Polar rims and greasy pockets: fitting a nanobody to an MPN domain

The chemical problem here is a surface of mixed character. The target, an MPN domain-containing protein from the FCB group of bacteria, offers a greasy patch with aromatic rings, but acidic and basic side chains surround it, and a stretch of exposed backbone runs along one side. A binder has to fill the greasy parts, pair the charges and satisfy the backbone, all with the same few loops. The binder in this case is a nanobody, a single antibody domain that makes contact through three loops, CDR1, CDR2 and CDR3.

The target sequence: MDTVEVDTAAWERIEVHALKDYPEECCGLLIQTAEGDAVVHPCENIQNKLHEQDPETHPRTPKTAYRMDDLQVARVLKETEDAGGRLSVIYHSHIDCDAYFSEEDQNAAQFFGEPAYPGVTYLVVSVVDRKIENRKAFAWSDATSQFEEVPLKLV
The starting nanobody: QVQLVESGGGLVQAGGSLRLSCAASGSTFIIRGMGWYRQAPGKQRELVAVISRGGRTKYADSVEGRSTISSDNAKNTVYLQLSSLKPEDTAVYYCNAIIPLPGGVGGSRDYWGQGTQVTVSS

Predicted complex (target, then binder):
């Protein structure tokens, strides 16, 4: 499995975002432009709004779950595609626990047993006691038909 | 926004065939799958068939072996071929576009067409 490369400046912006939102999960998108530049798009975690509006349907708070704003995401993805770029990373943080790719993450990343966004890496950032504890990258494996941890390298 | 337009419904005799079409327009780049559901009077809407952008398909047991879903991704159009039609297949058939958005608890967003009537007579 090939190592996933993430731009160091992009990682630093993701790190800042994860620390700022603690103790709530952060989330966002990393775009690779047509020119080869890495651009981080922090997204609002709307899980608190969903929980407050309908706690029976959305029992988890943003301390243990995240949900991006659909219109924000759609706008970013459209602008990226129109400009010839690509979505390269979808990231979120975990609060006071390890970086892992849960069954819920697997389900959200898949569609009929295929990646919802082929070629996209998921990056999970562990923030424990207001510090970055760990980070892990997950990429689609055709062999297992799910996302699996892959080595991550800052460049 | 995504708009879906169904066509191809109508009246058909039992044992006959119909081909339904659904064309998507608007912000179609975000669609990762399309499908068909149906709703008979007094019943809940039920799955008929779905197809992913990659071509993977799923069929309800009630139509397996009697239906084929296919797509033309260049035209953002999905087709449902129904054969060996029975009176029980009478329903409004709805096209659905499935958008599994990145991230999180909360699943995907769905778009629906207005529906096309299929009536199967004895």

Residues are numbered sequentially along each chain, not by an antibody scheme. Every structure and every outcome below was computed, none was measured, and the predictions about binding may be mistaken.

In the starting model, CDR1 placed Phe29 on the target's Leu77, Lys78 and Glu81. CDR2 put Val50 and Ser52 against the target's Phe112, while Arg56 formed a salt bridge with the target's Glu114. CDR3 did much of the rest: Pro102 sat on the target's Val73, Ile90 and Tyr117, Gly104 and Val105 met the backbone of the target's Tyr66, and Arg109 paired with the target's Asp70. Each trial made one replacement in the best design so far, which I'll call the baseline.

The first trial was Leu101→Tyr, in CDR3. Leu101 made only slight contact with the target's Asp70 and Ala108. The replacement is predicted to weaken binding. The model gave no trustworthy placement for Tyr101, so the contacts can't say why; a larger, more polar side chain may simply fit poorly there. The baseline stayed as it was.

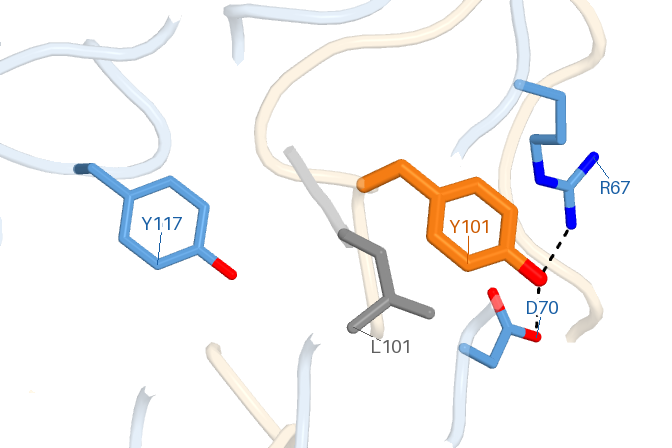
Leu101→Tyr in close-up, with the old side chain in gray, the new one in orange and the target's Arg67, Asp70 and Tyr117 in blue. In every panel, a dashed line is a polar contact in that particular model; only those that persist from model to model count as bonds in the text.

Next came Val105→Thr, also in CDR3. Val105 rested on the target's Ala65 and shared a backbone-to-backbone hydrogen bond with Tyr66. The modelled interaction got stronger, and Thr105 entered the baseline. The new residue hydrogen-bonded to the target's Arg67, while the backbone pairing with Tyr66 passed to the neighboring Gly104. The likely reason is polarity: threonine can hydrogen-bond through its side chain, and valine can't.

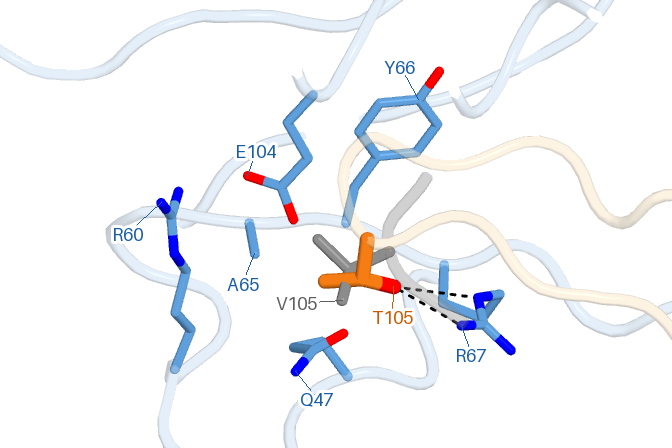
Val105→Thr in close-up, with the target's Arg60, Ala65, Tyr66 and Arg67 among the residues drawn.

The third trial was Gly103→Glu. Gly103 has no side chain, and its backbone hydrogen-bonded to the target's Tyr66. This replacement is predicted to be strongly deleterious, so glycine remained. Glu103 had no dependable position in the model, which leaves the cause open, though a long charged side chain may not fit where glycine had none.

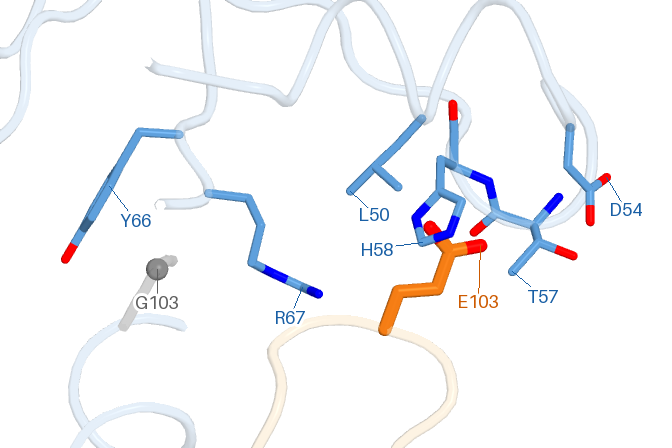
Gly103→Glu laid onto the earlier design's pose, near the target's His58, Tyr66 and Arg67.

Trial four turned to CDR1 with Gly33→Arg. Gly33 lay close to the target's Phe111 but made little contact with it. Binding is predicted to weaken greatly, and the baseline didn't change. Here too the new side chain couldn't be placed reliably. Bulk is a reasonable suspect, since arginine is far larger than glycine, but the contacts don't prove it.

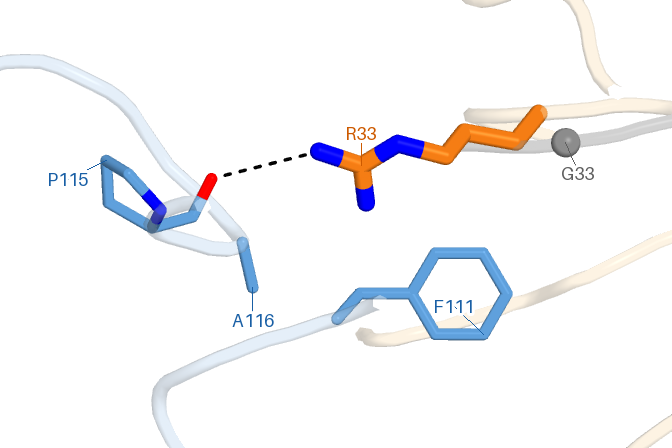
Gly33→Arg in close-up, with the target's Phe111, Pro115 and Ala116.

In the fifth trial, Ser27→Asp, the old CDR1 residue made only marginal contact with the target's Ala74 and Lys78. The replacement is predicted to be neutral, and Ser27 was kept. Yet Asp27 did form a salt bridge with Lys78. Perhaps the gain from pairing those charges was offset by the cost of stripping water from them.

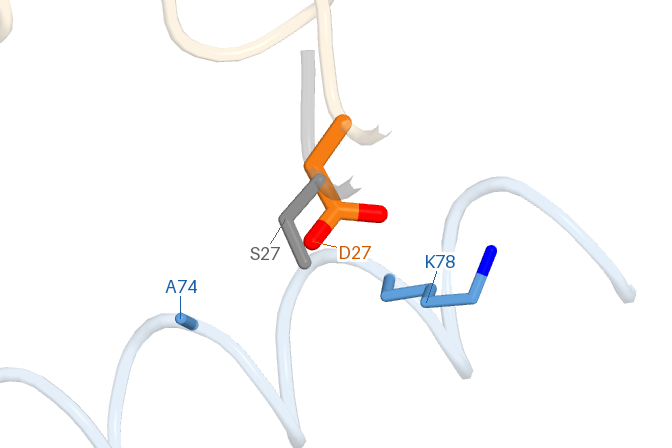
Ser27→Asp in close-up, with the target's Ala74 and Lys78.

Trial six was Gly104→Ser, beside the threonine already carried forward. Gly104 shared a backbone-to-backbone hydrogen bond with the target's Tyr66. The replacement is predicted to strengthen binding by a large margin, and Ser104 joined the baseline. It kept the backbone pairing, added a side-chain hydrogen bond to the backbone of Tyr66, and rested on Ala65. Leu101, Pro102 and Thr105 also gained backbone hydrogen bonds to the target's Arg67, although a few contacts elsewhere were lost, among them Arg32's hydrogen bond to the backbone of Ala116. A small polar side chain probably suits this spot because it can add a hydrogen bond without needing much room.

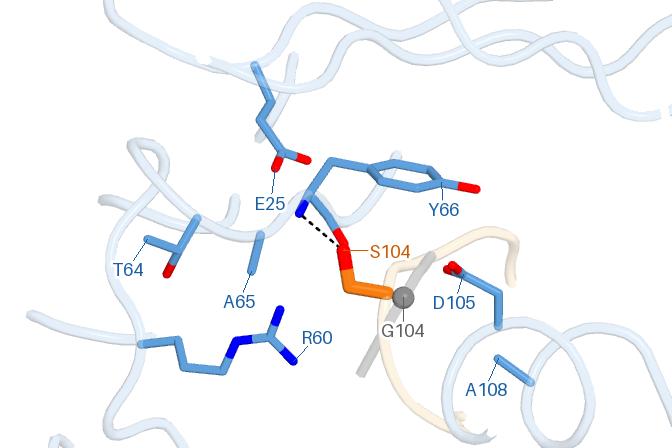
Gly104→Ser in close-up, with the target's Arg60, Ala65, Tyr66 and Asp105 among the residues drawn.

The seventh trial was Thr105→Gly. Thr105 now hydrogen-bonded to the target's Arg67 through both its backbone and its side chain. The modelled interaction got weaker, so threonine stayed. Gly105 made a backbone hydrogen bond to the target's Glu104 instead, and Ser104 gained one to Arg67 as Pro102 lost its own. The missing side-chain hydrogen bond is the plainest explanation, and it agrees with the earlier comparison of valine and threonine.

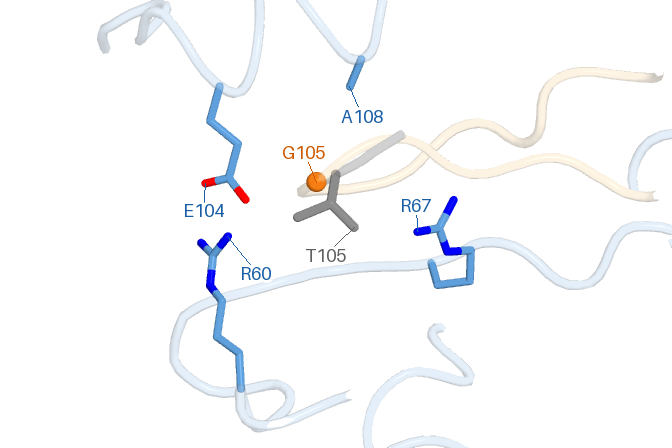
Thr105→Gly in close-up, with the target's Arg60, Arg67, Glu104 and Ala108.

Trial eight was Pro100→Asp. Pro100 sat against the target's Ala116, and its backbone hydrogen-bonded to Tyr117. The replacement is predicted to be severely deleterious, and the baseline held. No reliable placement emerged for Asp100, so the reason is uncertain; trading a nonpolar ring for a negative charge beside alanine may be part of it.

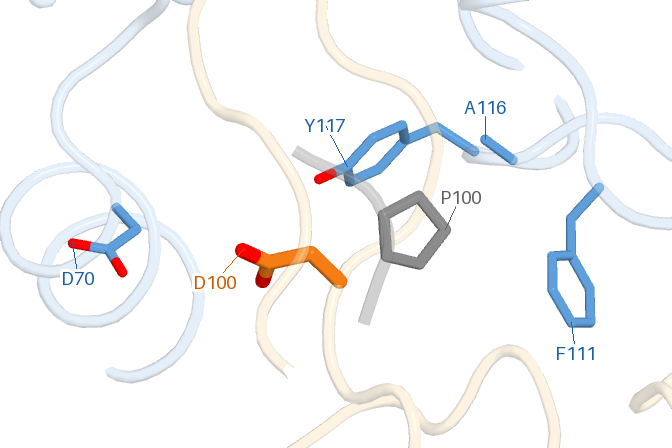
Pro100→Asp laid onto the earlier design's pose, near the target's Asp70, Phe111, Ala116 and Tyr117.

For the ninth trial, Val50→Pro, the position was in CDR2, where Val50 pressed on the target's Phe112. The replacement is predicted to weaken binding, and valine was retained. Pro50 still touched Phe112, but the binder's Lys58 no longer did, and Pro102 lost its backbone hydrogen bond to Arg67. Those shifts may contribute, though they don't clearly explain the result.

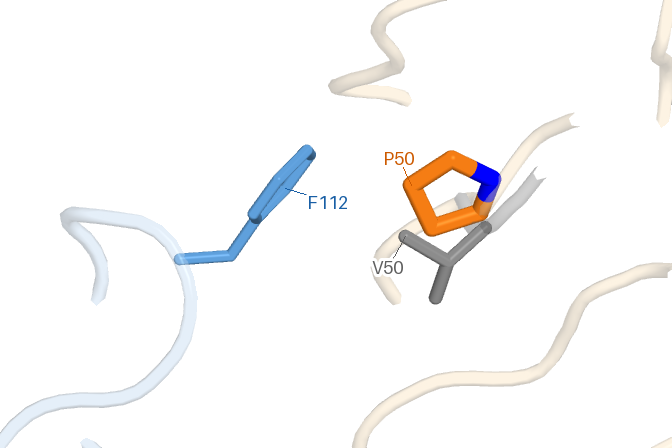
Val50→Pro in close-up, with the target's Phe112.

Trial ten was Ser104→Trp. Ser104 was resting on the target's Ala65 and hydrogen-bonding to Tyr66 through both backbone and side chain. Binding is predicted to weaken greatly, and serine stayed. Trp104 spread over the target's Arg60, Ala65 and Glu104 and kept the backbone pairing, but the side-chain hydrogen bond to Tyr66 was gone, as were the backbone hydrogen bonds from Leu101, Pro102 and Thr105 to Arg67. The large ring system probably displaced the loop from a better fit.

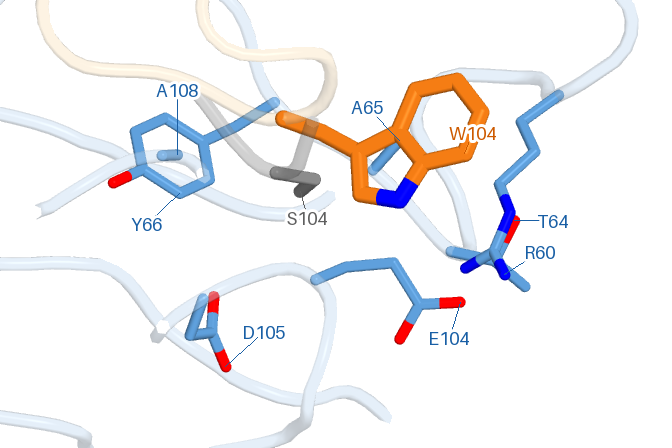
Ser104→Trp in close-up, with the target's Arg60, Ala65, Tyr66 and Glu104 among the residues drawn.

The eleventh trial was Ile30→Leu, in CDR1, where Ile30 sat on the target's Leu77. This replacement is predicted to be beneficial, and Leu30 was carried forward. The listed contact was the same afterward, with Leu30 on Leu77. The two side chains are equal in size and greasiness and differ only in shape, so the contacts don't explain the gain.

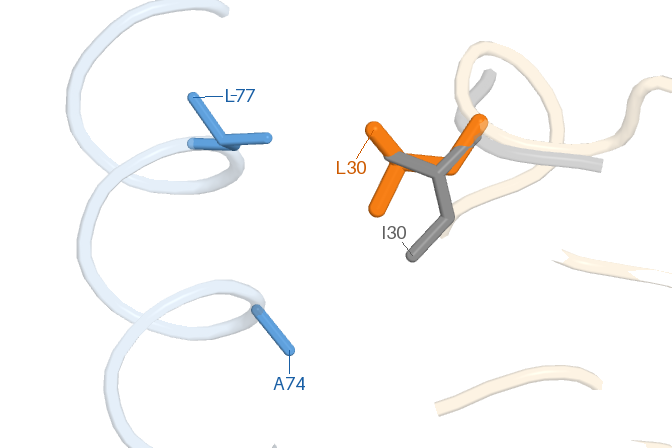
Ile30→Leu in close-up, with the target's Ala74 and Leu77.

Trial twelve was Pro102→Phe. Pro102 filled a greasy area formed by the target's Met68, Val73, Ile90 and Tyr117, and its backbone hydrogen-bonded to Arg67 and Met68. The modelled interaction got weaker, leaving proline in the baseline. Phe102 reached more greasy surface, adding the target's Leu29 and Leu77, but the backbone hydrogen bond to Arg67 disappeared and the binder's Leu30 moved off Leu77. The extra bulk probably cost more than its added contact returned.

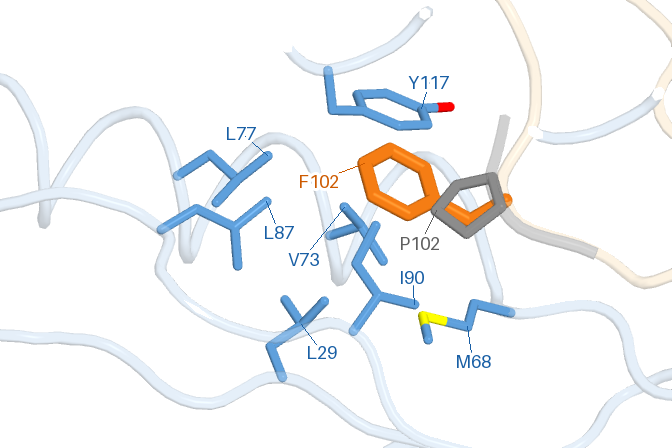
Pro102→Phe in close-up, with the target's Leu29, Met68, Val73, Leu77, Ile90 and Tyr117 among the residues drawn.

In trial thirteen, Gly55→Asp, the CDR2 glycine only grazed the target's Glu114. The replacement is predicted to be neutral, so Gly55 remained. Asp55 made no more of Glu114 than glycine had. Two negative charges wouldn't be expected to attract, but the contact was probably too slight to matter.

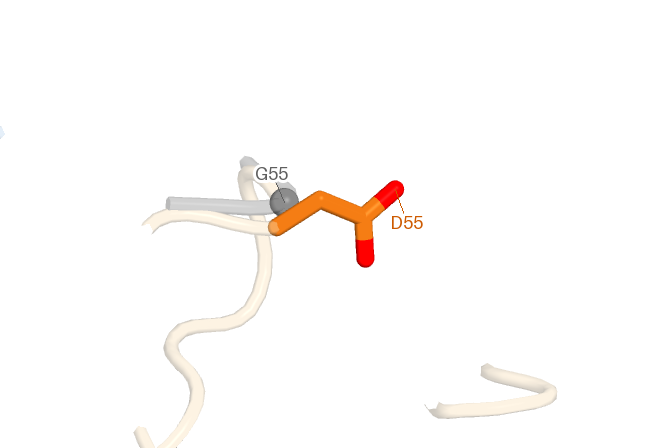
Gly55→Asp in close-up, with no target residue near enough to be drawn.

Trial fourteen returned to position 33 with Gly33→Tyr. The glycine still had only a slight contact with the target's Phe111. Binding is predicted to weaken greatly, and the baseline was unchanged. Tyr33 did lie against Phe111 and Phe112, aromatic on aromatic. But the binder's Arg32 lost its salt bridge with the target's Glu114 and its contacts with Phe111 and Ala116. The new ring's bulk likely pushed that arginine out of place.

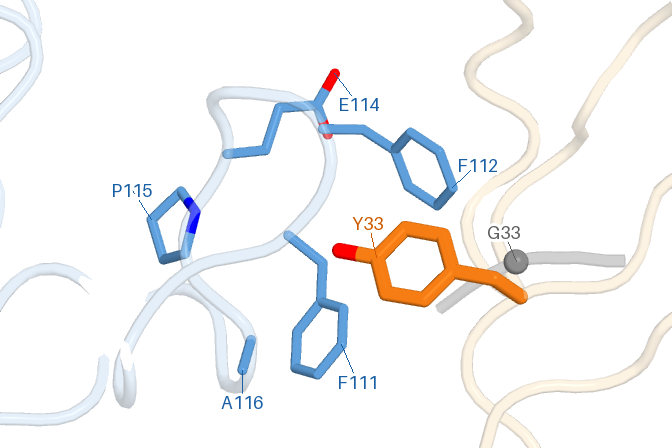
Gly33→Tyr in close-up, with the target's Phe111, Phe112, Glu114, Pro115 and Ala116.

The fifteenth trial was Ser104→Asp, at the serine that touched Ala65 and hydrogen-bonded to Tyr66. It is predicted to weaken binding, and serine was kept. Asp104 retained those contacts and gained a salt bridge with the target's Arg60, but it also sat near the like charges of Glu25 and Asp105, and the backbone hydrogen bonds from Leu101, Pro102 and Thr105 to Arg67 were lost. Repulsion from the acidic neighbors may have outweighed the new salt bridge.

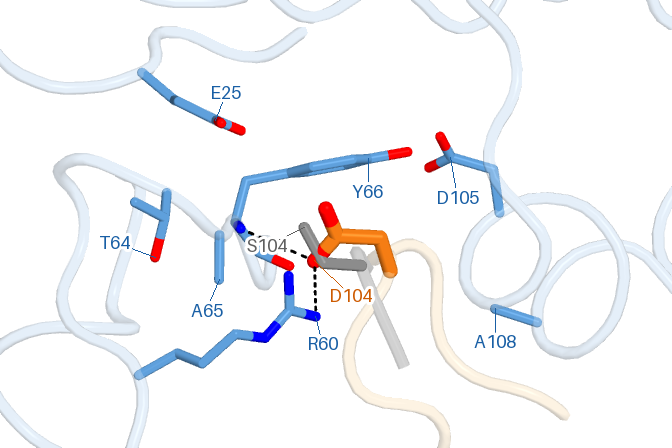
Ser104→Asp in close-up, with the target's Glu25, Arg60, Tyr66 and Asp105 among the residues drawn.

Trial sixteen was Thr57→Lys, in CDR2, where Thr57 just reached the target's Phe112. The replacement is predicted to be neutral, and threonine stayed. Lys57 had the same slight contact, which fits a position near the edge of the interface.

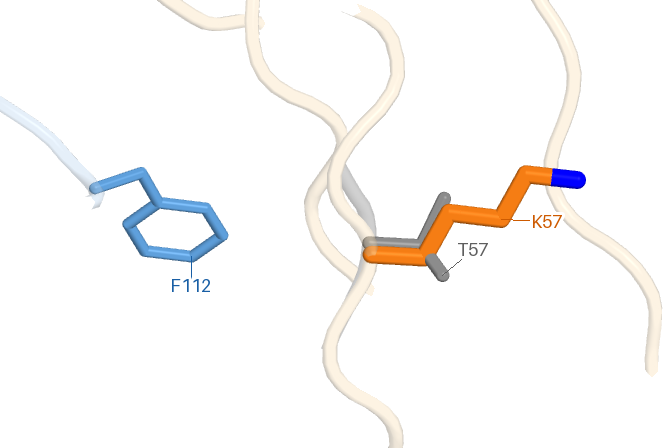
Thr57→Lys in close-up, with the target's Phe112.

That was the last trial. The overall best design carries Ile30→Leu/Gly104→Ser/Val105→Thr, and its binding is predicted to be much stronger than the starting nanobody's.

The final nanobody: QVQLVESGGGLVQAGGSLRLSCAASGSTFLIRGMGWYRQAPGKQRELVAVISRGGRTKYADSVEGRSTISSDNAKNTVYLQLSSLKPEDTAVYYCNAIIPLPGSTGGSRDYWGQGTQVTVSS

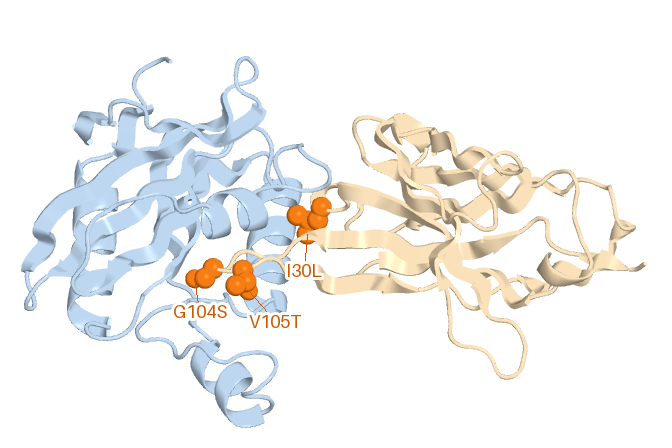
The whole final complex, with the target in pale blue, the binder in pale orange and the side chains that differ from the start shown as orange spheres.

What, then, does this target want from a binder? The predictions favor a CDR3 that runs close along the target's Ala65 to Met68 stretch. At position 104 they favor a small polar side chain: serine came out ahead of glycine, tryptophan and aspartate. At 105 they favor threonine, which can hydrogen-bond to Arg67, over valine or glycine. Position 102 wants a compact nonpolar residue, with proline preferred to phenylalanine, and proline also did better than aspartate at 100. Leucine was preferred to tyrosine at 101, and glycine to glutamate at 103.

In CDR1, position 33 should stay glycine, since both arginine and tyrosine were predicted to be very costly, and leucine was preferred to isoleucine at 30 for reasons the contacts don't show. In CDR2, valine was the better choice over proline against Phe112. Arg32 and Arg56 both pair with Glu114 in the final model, and Arg109 pairs with Asp70; none of them was varied, so keeping them is a sensible inference, not a tested result. The main things to avoid are bulk where the loops lie close to the target, and negative charge near Glu25 and Asp105. Positions 27, 55 and 57 tolerated the single change tried at each, but offered no predicted gain.